Mutations in a minibinder designed against a CdiI immunity protein

The target, a CdiI immunity protein domain-containing protein or one domain of it, has the sequence: MLDRQVVKEFLSCRFCDLDLEAPHDIDREALVEAFCQYVEDDYYEWLKDNFKSFFNYGDPDWEWIRRKISLLRTSGE

The starting design, a minibinder of 94 residues, has the sequence: SNGRVYTKRHGGLLMFLFQAEGPLTKEAQKRIEEIARKVEEHPEFREIVVEVDGFAAPRMVMFLVEVKEDVSDEEAERILEFIREEIERIVREQ

Predicted starting complex, target first:
């Protein structure tokens, strides 16, 4: 099981490296949890469409990500 | 064990994530990121690999490996095993 604090630090390092800032309305803890659930379980396929763009080039679809995080909260995990 | 490994495959995209048990030195991080070039230049892999991106932070490492679509799961696993073995060696030597 991924350590959520280690992932949070990792994503912060990567965002800094890419000079990328997530929109202020995206909850950072929710983003960390969504990333961890994607890596630990194939159930959350939504990140795969943004996976390369999100981590390599700093051009994620934030509106799409925001919607998917909202759906995770409605579905209860 | 030096940490936990997670892998995924989505068609021609391989994801390798390593969560280290303890912090990696800056030198280890640099050596780990250089594994991307070793994979791209490897005689066995260079014909099937399109692109490798590696990023290392103090407690976590990620590789994204793009391979040709017809690469078998067995070939993909050999690439990921090579990356794992290289990381383990670097961590051991730090």

The site on the target includes the N-terminal Met1, Leu2 and Asp3, a helical face running from Val6 through Phe10 and Arg14 to Asp17, the helical residues Tyr38 and Val39, and a loop bearing Phe51 and Lys52. The binder covers it with a sheet of four strands. All structures and outcomes here are predictions from a structural model, plausible but not verified by measurement. Each trial is compared with the reference, the best design up to that point. Mutations are always in the binder.

The first trial is Phe55→Lys, in the third strand, where the ring lies against the target's Phe10, Cys13, Arg14 and Asp17. Predicted binding is weaker, and no reliable bound arrangement emerges. Lysine probably covers this partly nonpolar patch poorly, and it brings a positive charge near Arg14.

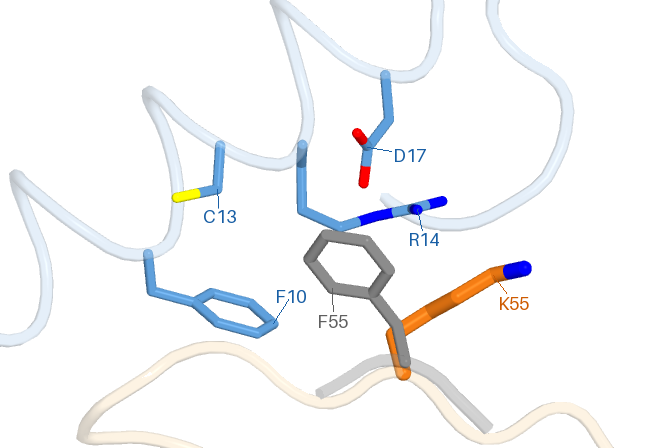
Phe55→Lys beside target Phe10, Cys13, Arg14 and Asp17, with the old side chain in gray, the new one in orange and target residues in blue. Here and below, any dashes link polar atoms that lie close in one sampled model; the text goes by what most predictions agree on, which may be fewer bonds.

Phe55→Val replaces the same ring with a small branched side chain. This is predicted to weaken binding, and the binder's position is again uncertain. Valine is nonpolar but may be too short to span the patch.

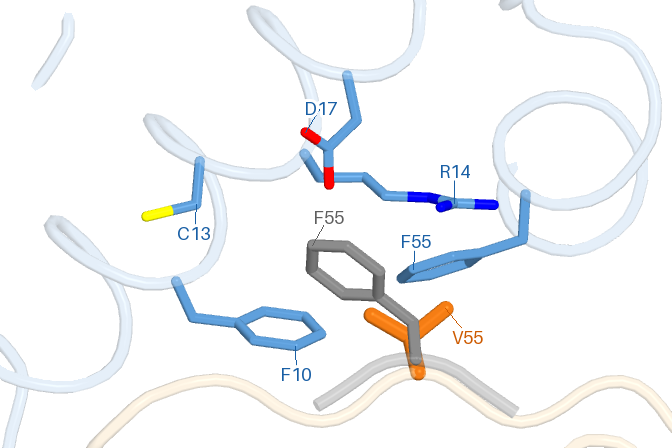
Phe55→Val with target Phe10, Cys13, Arg14, Asp17 and the target's own Phe55.

Gly3→Met and Gln19→Leu are tried together. Gly3 has no lasting contact with the target, while Gln19 rests on target Leu2 and Asp3 and hydrogen-bonds to the Asp3 backbone. The variant is a much poorer predicted binder and cannot be placed with confidence. A leucine side chain cannot form that hydrogen bond, although the methionine may share responsibility.

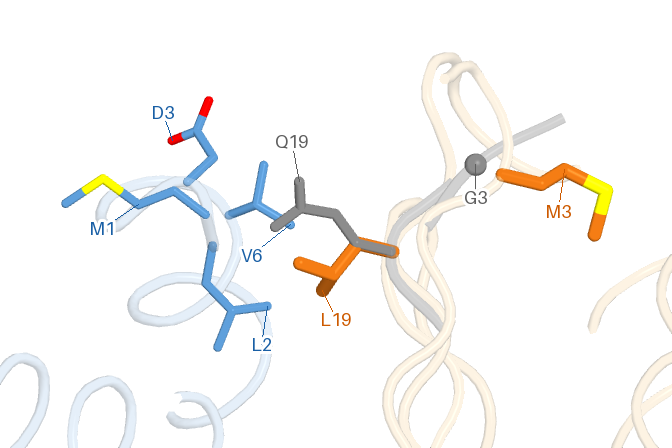
Gly3→Met and Gln19→Leu, laid onto the earlier design's pose, with target Met1, Leu2, Asp3 and Val6.

Lys26→Pro changes a residue in the binder's first helix that makes no steady contact with the target. Predicted binding is stronger, and the variant becomes the reference. Pro26 also stays clear of the target, and binder Lys8 loses a hydrogen bond to the backbone of target Val39, so the contacts do not explain the gain. Proline may help by stiffening the start of the helix.

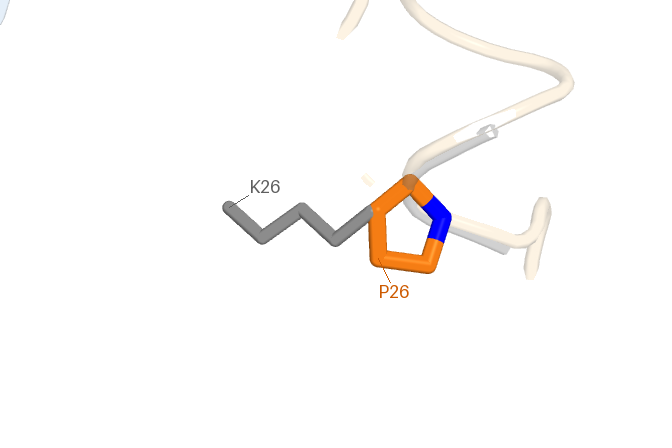
Lys26→Pro, with no target residue close enough to be drawn.

Gln19→Arg alters the second-strand residue that meets target Leu2 and Asp3. It is predicted to weaken binding greatly, leaving no dependable model of the complex. Although arginine could in principle pair with Asp3, this result and the earlier leucine variant suggest that glutamine's length and neutral amide suit the backbone contact.

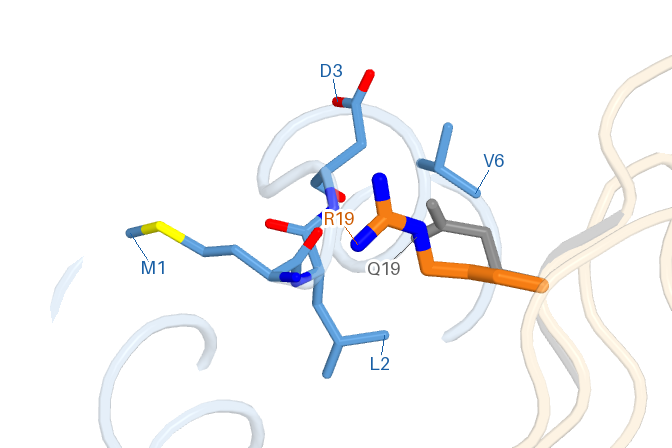
Gln19→Arg, laid onto the earlier design's pose, with target Met1, Leu2, Asp3 and Val6.

Met62→Glu falls in the fourth strand, where methionine sits among the target's Phe10, Phe35, Phe51 and Phe55. The result is a far better predicted binder, which becomes the reference. Glu62 still touches Phe10 and forms a salt bridge with target Arg14, a pairing that plausibly outweighs the lost aromatic contacts. The first strand also adjusts. Binder Tyr6 reaches target Glu40, binder His10 bonds to the backbone of target Lys48, and binder Lys8 trades its packing on target Tyr38 and Val39 and its salt bridge to Asp42 for contact with Tyr44.

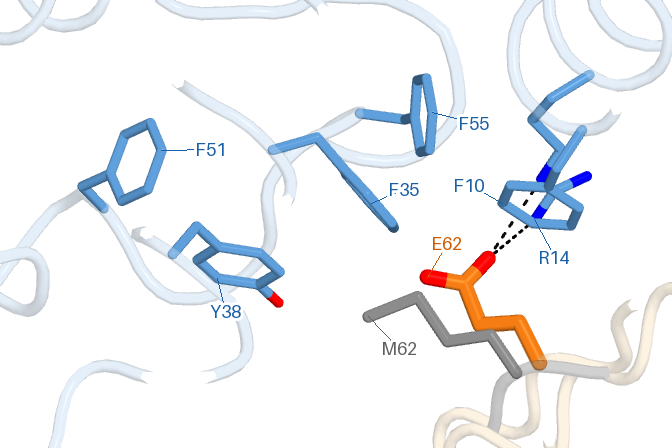
Met62→Glu with target Phe10, Arg14, Phe35, Tyr38, Phe51 and Phe55.

Asp53→Glu lengthens a side chain that forms a salt bridge with target Arg14 and touches Tyr57. Predicted binding is essentially unchanged, and the reference keeps Asp53. Glutamate makes the same contacts, while the hydrogen bond from binder His10 shifts from the backbone of target Lys48 to that of Leu47. Either acid appears able to reach the arginine.

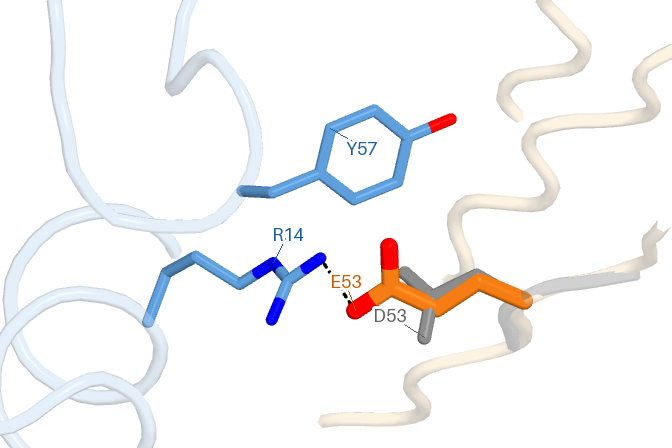
Asp53→Glu with target Arg14 and Tyr57.

Glu62→Phe puts an aromatic ring in place of the acid that contacts target Phe10 and Arg14. Predicted binding is much weaker. The ring lies against the target's Phe10 and Phe55, but the salt bridge is gone, as are the new contacts of binder Tyr6 and His10. Pairing with Arg14 seems to be worth more here than nonpolar packing.

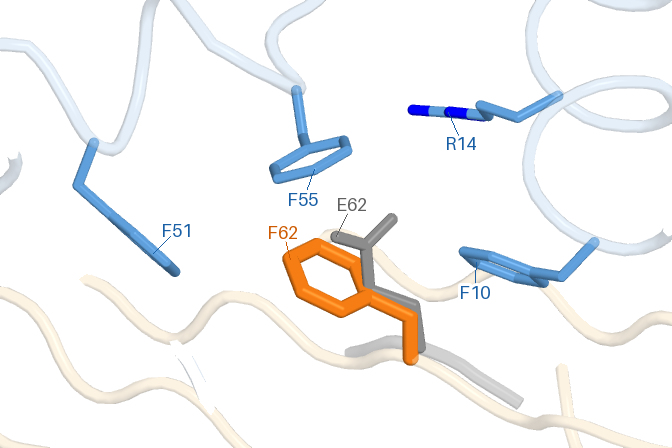
Glu62→Phe with target Phe10, Arg14, Phe51 and Phe55.

The next trial combines Leu13→His and Phe55→Leu. Binder Leu13 touches target Lys52 and Ser53, and binder Phe55 covers the patch from Phe10 to Asp17. The pair is predicted to strengthen binding, and both mutations enter the reference. His13 stays against Lys52 and adds a hydrogen bond to target Tyr57, while Leu55 retains all the ring's partners. Elsewhere, binder Lys8 returns to target Tyr38 and Val39, binder Leu17 loses touch with target Phe35, and binder Asp53 comes close to the like charge of target Asp17. The new hydrogen bond or a better fit of leucine could account for the gain, but neither mutation is tested alone.

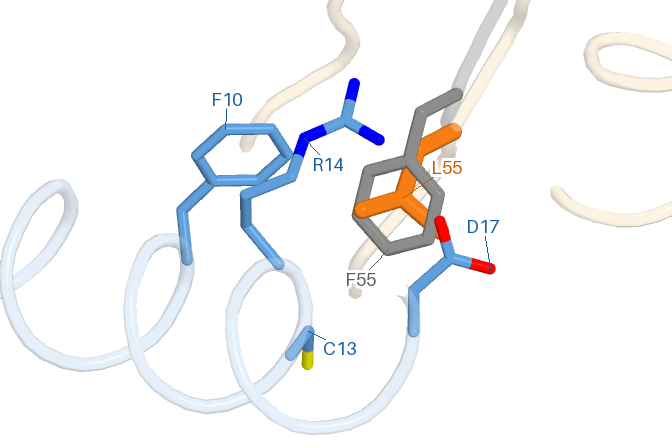
Phe55→Leu with target Phe10, Cys13, Arg14 and Asp17.

Tyr6→Arg changes a first-strand residue that hydrogen-bonds to the backbone of target Met1 and Leu2 and packs against Leu2 and Val39. This variant is a much poorer predicted binder, with no well-defined placement. A flexible, charged side chain is probably a poor substitute for a flat ring between those nonpolar residues.

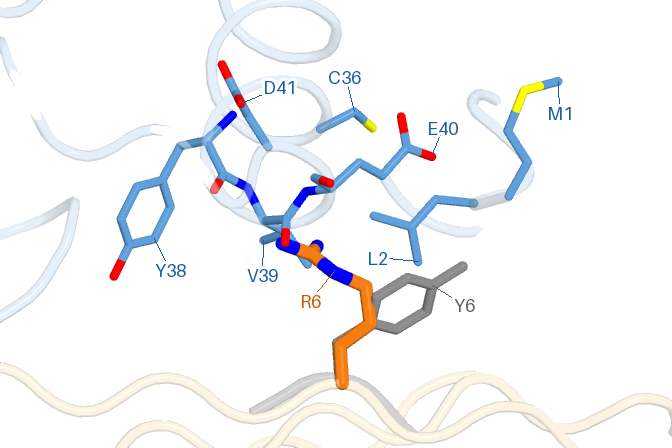
Tyr6→Arg, laid onto the earlier design's pose, with target Met1, Leu2, Cys36 and Tyr38 through Asp41.

Tyr6→Ser exchanges the same tyrosine for a small side chain that also carries a hydroxyl. Predicted binding is again far weaker, and the complex is unresolved. A hydroxyl alone appears insufficient, presumably because the ring supplies both reach and packing.

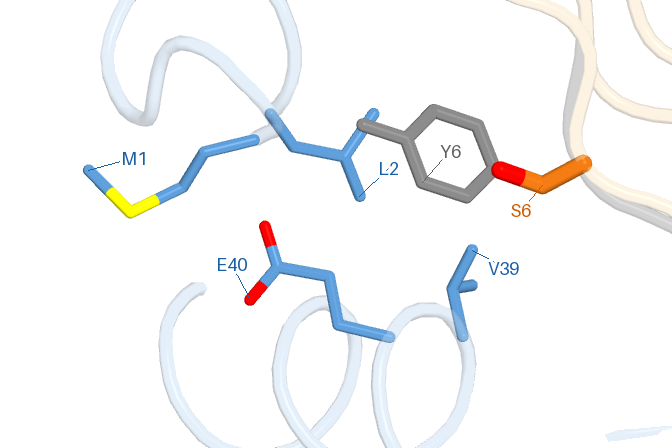
Tyr6→Ser, laid onto the earlier design's pose, with target Met1, Leu2, Val39 and Glu40.

His10→Tyr is paired with Glu62→Ile. Binder His10 hydrogen-bonds to target Tyr38 and lies against Tyr44, Leu47 and Phe51, while Glu62 meets target Phe10 and Arg14. Together the mutations are predicted to weaken binding sharply, and no trustworthy pose is found. Loss of the salt bridge could be enough, given the Glu62→Phe result, so the effect of the tyrosine remains unknown.

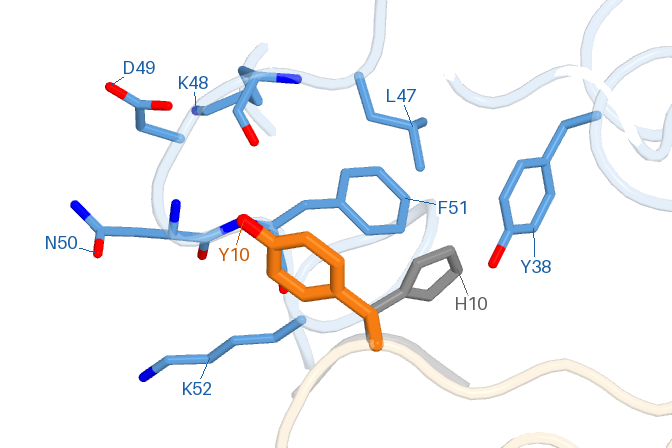
His10→Tyr, laid onto the earlier design's pose, with target Tyr38 and Leu47 through Lys52.

Leu55→Glu introduces an acid where leucine contacts target Phe10, Cys13, Arg14 and Asp17. Predicted binding is much weaker, and the binder has no clear position. Although Arg14 is close, the charge would also lie near Asp17 and replace nonpolar cover on Phe10 and Cys13. With the lysine result, this suggests that the patch disfavors either charge.

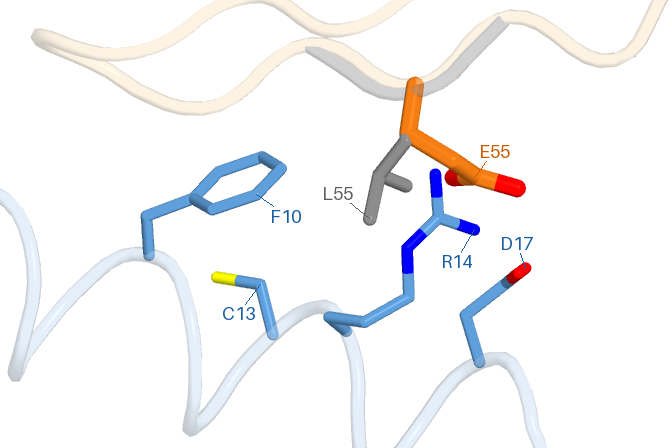
Leu55→Glu, laid onto the earlier design's pose, with target Phe10, Cys13, Arg14 and Asp17.

Arg59→Pro affects a loop residue that leans on target Val6 and forms a salt bridge with Glu9. It yields a far poorer predicted binder whose docking is uncertain. Proline cannot make the salt bridge and may also distort the turn between the third and fourth strands.

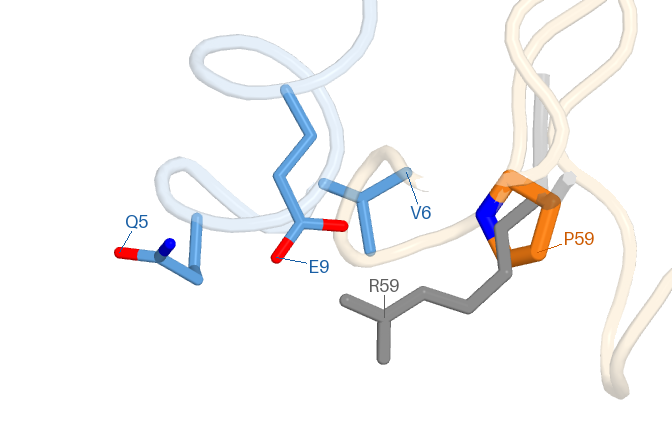
Arg59→Pro, laid onto the earlier design's pose, with target Gln5, Val6 and Glu9.

Leu64→Met swaps one nonpolar side chain for another against target Ser53 and Tyr57. The change is predicted to weaken binding greatly, and no credible complex results. The contacts offer little explanation for so large an effect, though leucine's particular shape may matter.

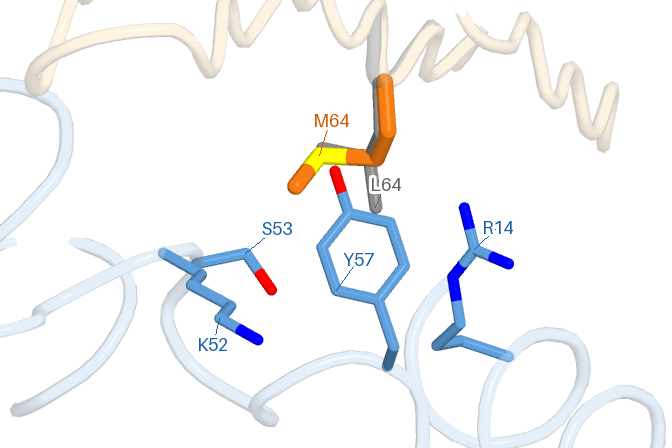
Leu64→Met, laid onto the earlier design's pose, with target Arg14, Lys52, Ser53 and Tyr57.

Leu17→Gln and Leu64→Val change the leucine that touches target Leu2 and Val39 and the one that touches Ser53 and Tyr57. Predicted binding is far weaker, with no reliable placement. Glutamine would put a polar group into a nonpolar contact, and valine may fall short of its partners. Either or both could be responsible.

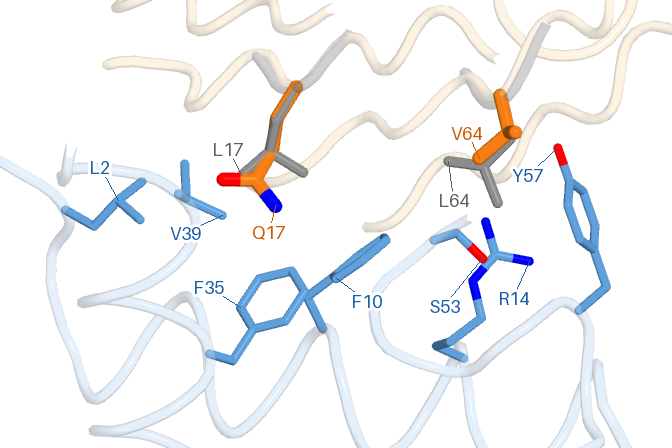
Leu17→Gln and Leu64→Val, laid onto the earlier design's pose, with target Leu2, Phe10, Arg14, Phe35, Val39, Ser53 and Tyr57.

Leu55→Trp enlarges the side chain covering target Phe10, Cys13, Arg14 and Asp17. The variant is a much poorer predicted binder. Tryptophan keeps the other partners but loses Cys13, as does the neighboring binder Ala57. The bulky ring may hold the strand away from the target helix.

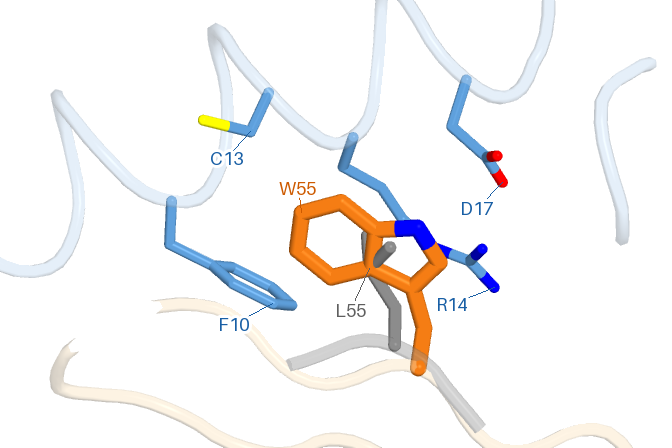
Leu55→Trp with target Phe10, Cys13, Arg14 and Asp17.

Glu62→Phe is tried again, now alongside His13 and Leu55, replacing the acid that contacts target Phe10 and Arg14. Predicted binding is much weaker, and this time the complex cannot be modelled with confidence. The agreement between the two backgrounds supports the inferred importance of the salt bridge.

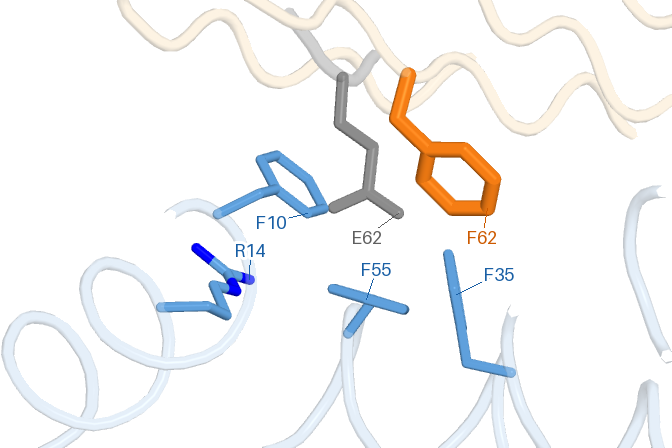
Glu62→Phe with target Phe10, Arg14, Phe35 and Phe55.

The best design carries Leu13→His, Lys26→Pro, Phe55→Leu and Met62→Glu. It is a far better predicted binder than the starting design, and its interface is modelled with confidence. Its sequence is: SNGRVYTKRHGGHLMFLFQAEGPLTPEAQKRIEEIARKVEEHPEFREIVVEVDGLAAPRMVEFLVEVKEDVSDEEAERILEFIREEIERIVREQ

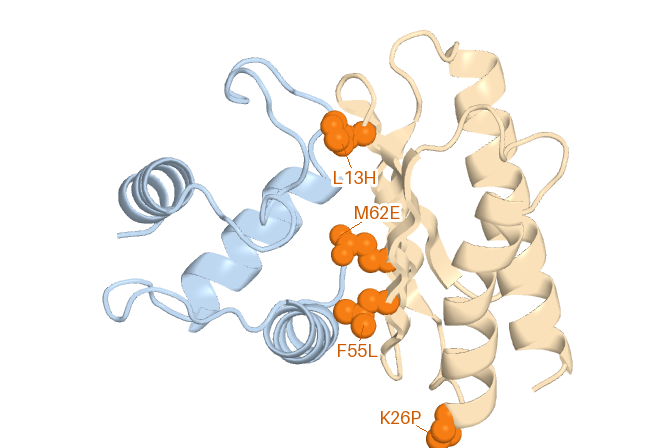
The whole final complex, with the target in pale blue, the binder in pale orange and the side chains that differ from the start as orange spheres.

On the target's helical face, the predictions favor a binder that offers Arg14 two acids, glutamate at position 62 and aspartate or glutamate at 53. Beside them, position 55 needs a nonpolar side chain of moderate size, leucine or phenylalanine, over target Phe10 and Cys13. Binder Ala57 and Met60 extend this packing, and Arg59 pairs with target Glu9. At the target's N-terminus, the predictions favor binder Tyr6 and Gln19 for their hydrogen bonds to the backbone, with Leu17 against target Leu2 and Val39. The best design also holds target Tyr38 with Lys8, His10 and Met15, meets Tyr57 with His13 and Leu64, and carries Pro26 away from the interface.

The predictions argue against a charge, valine or tryptophan at binder position 55, a nonpolar residue in place of Glu62, proline at 59 and methionine at 64. They also disfavor the tested replacements of Tyr6 and Gln19.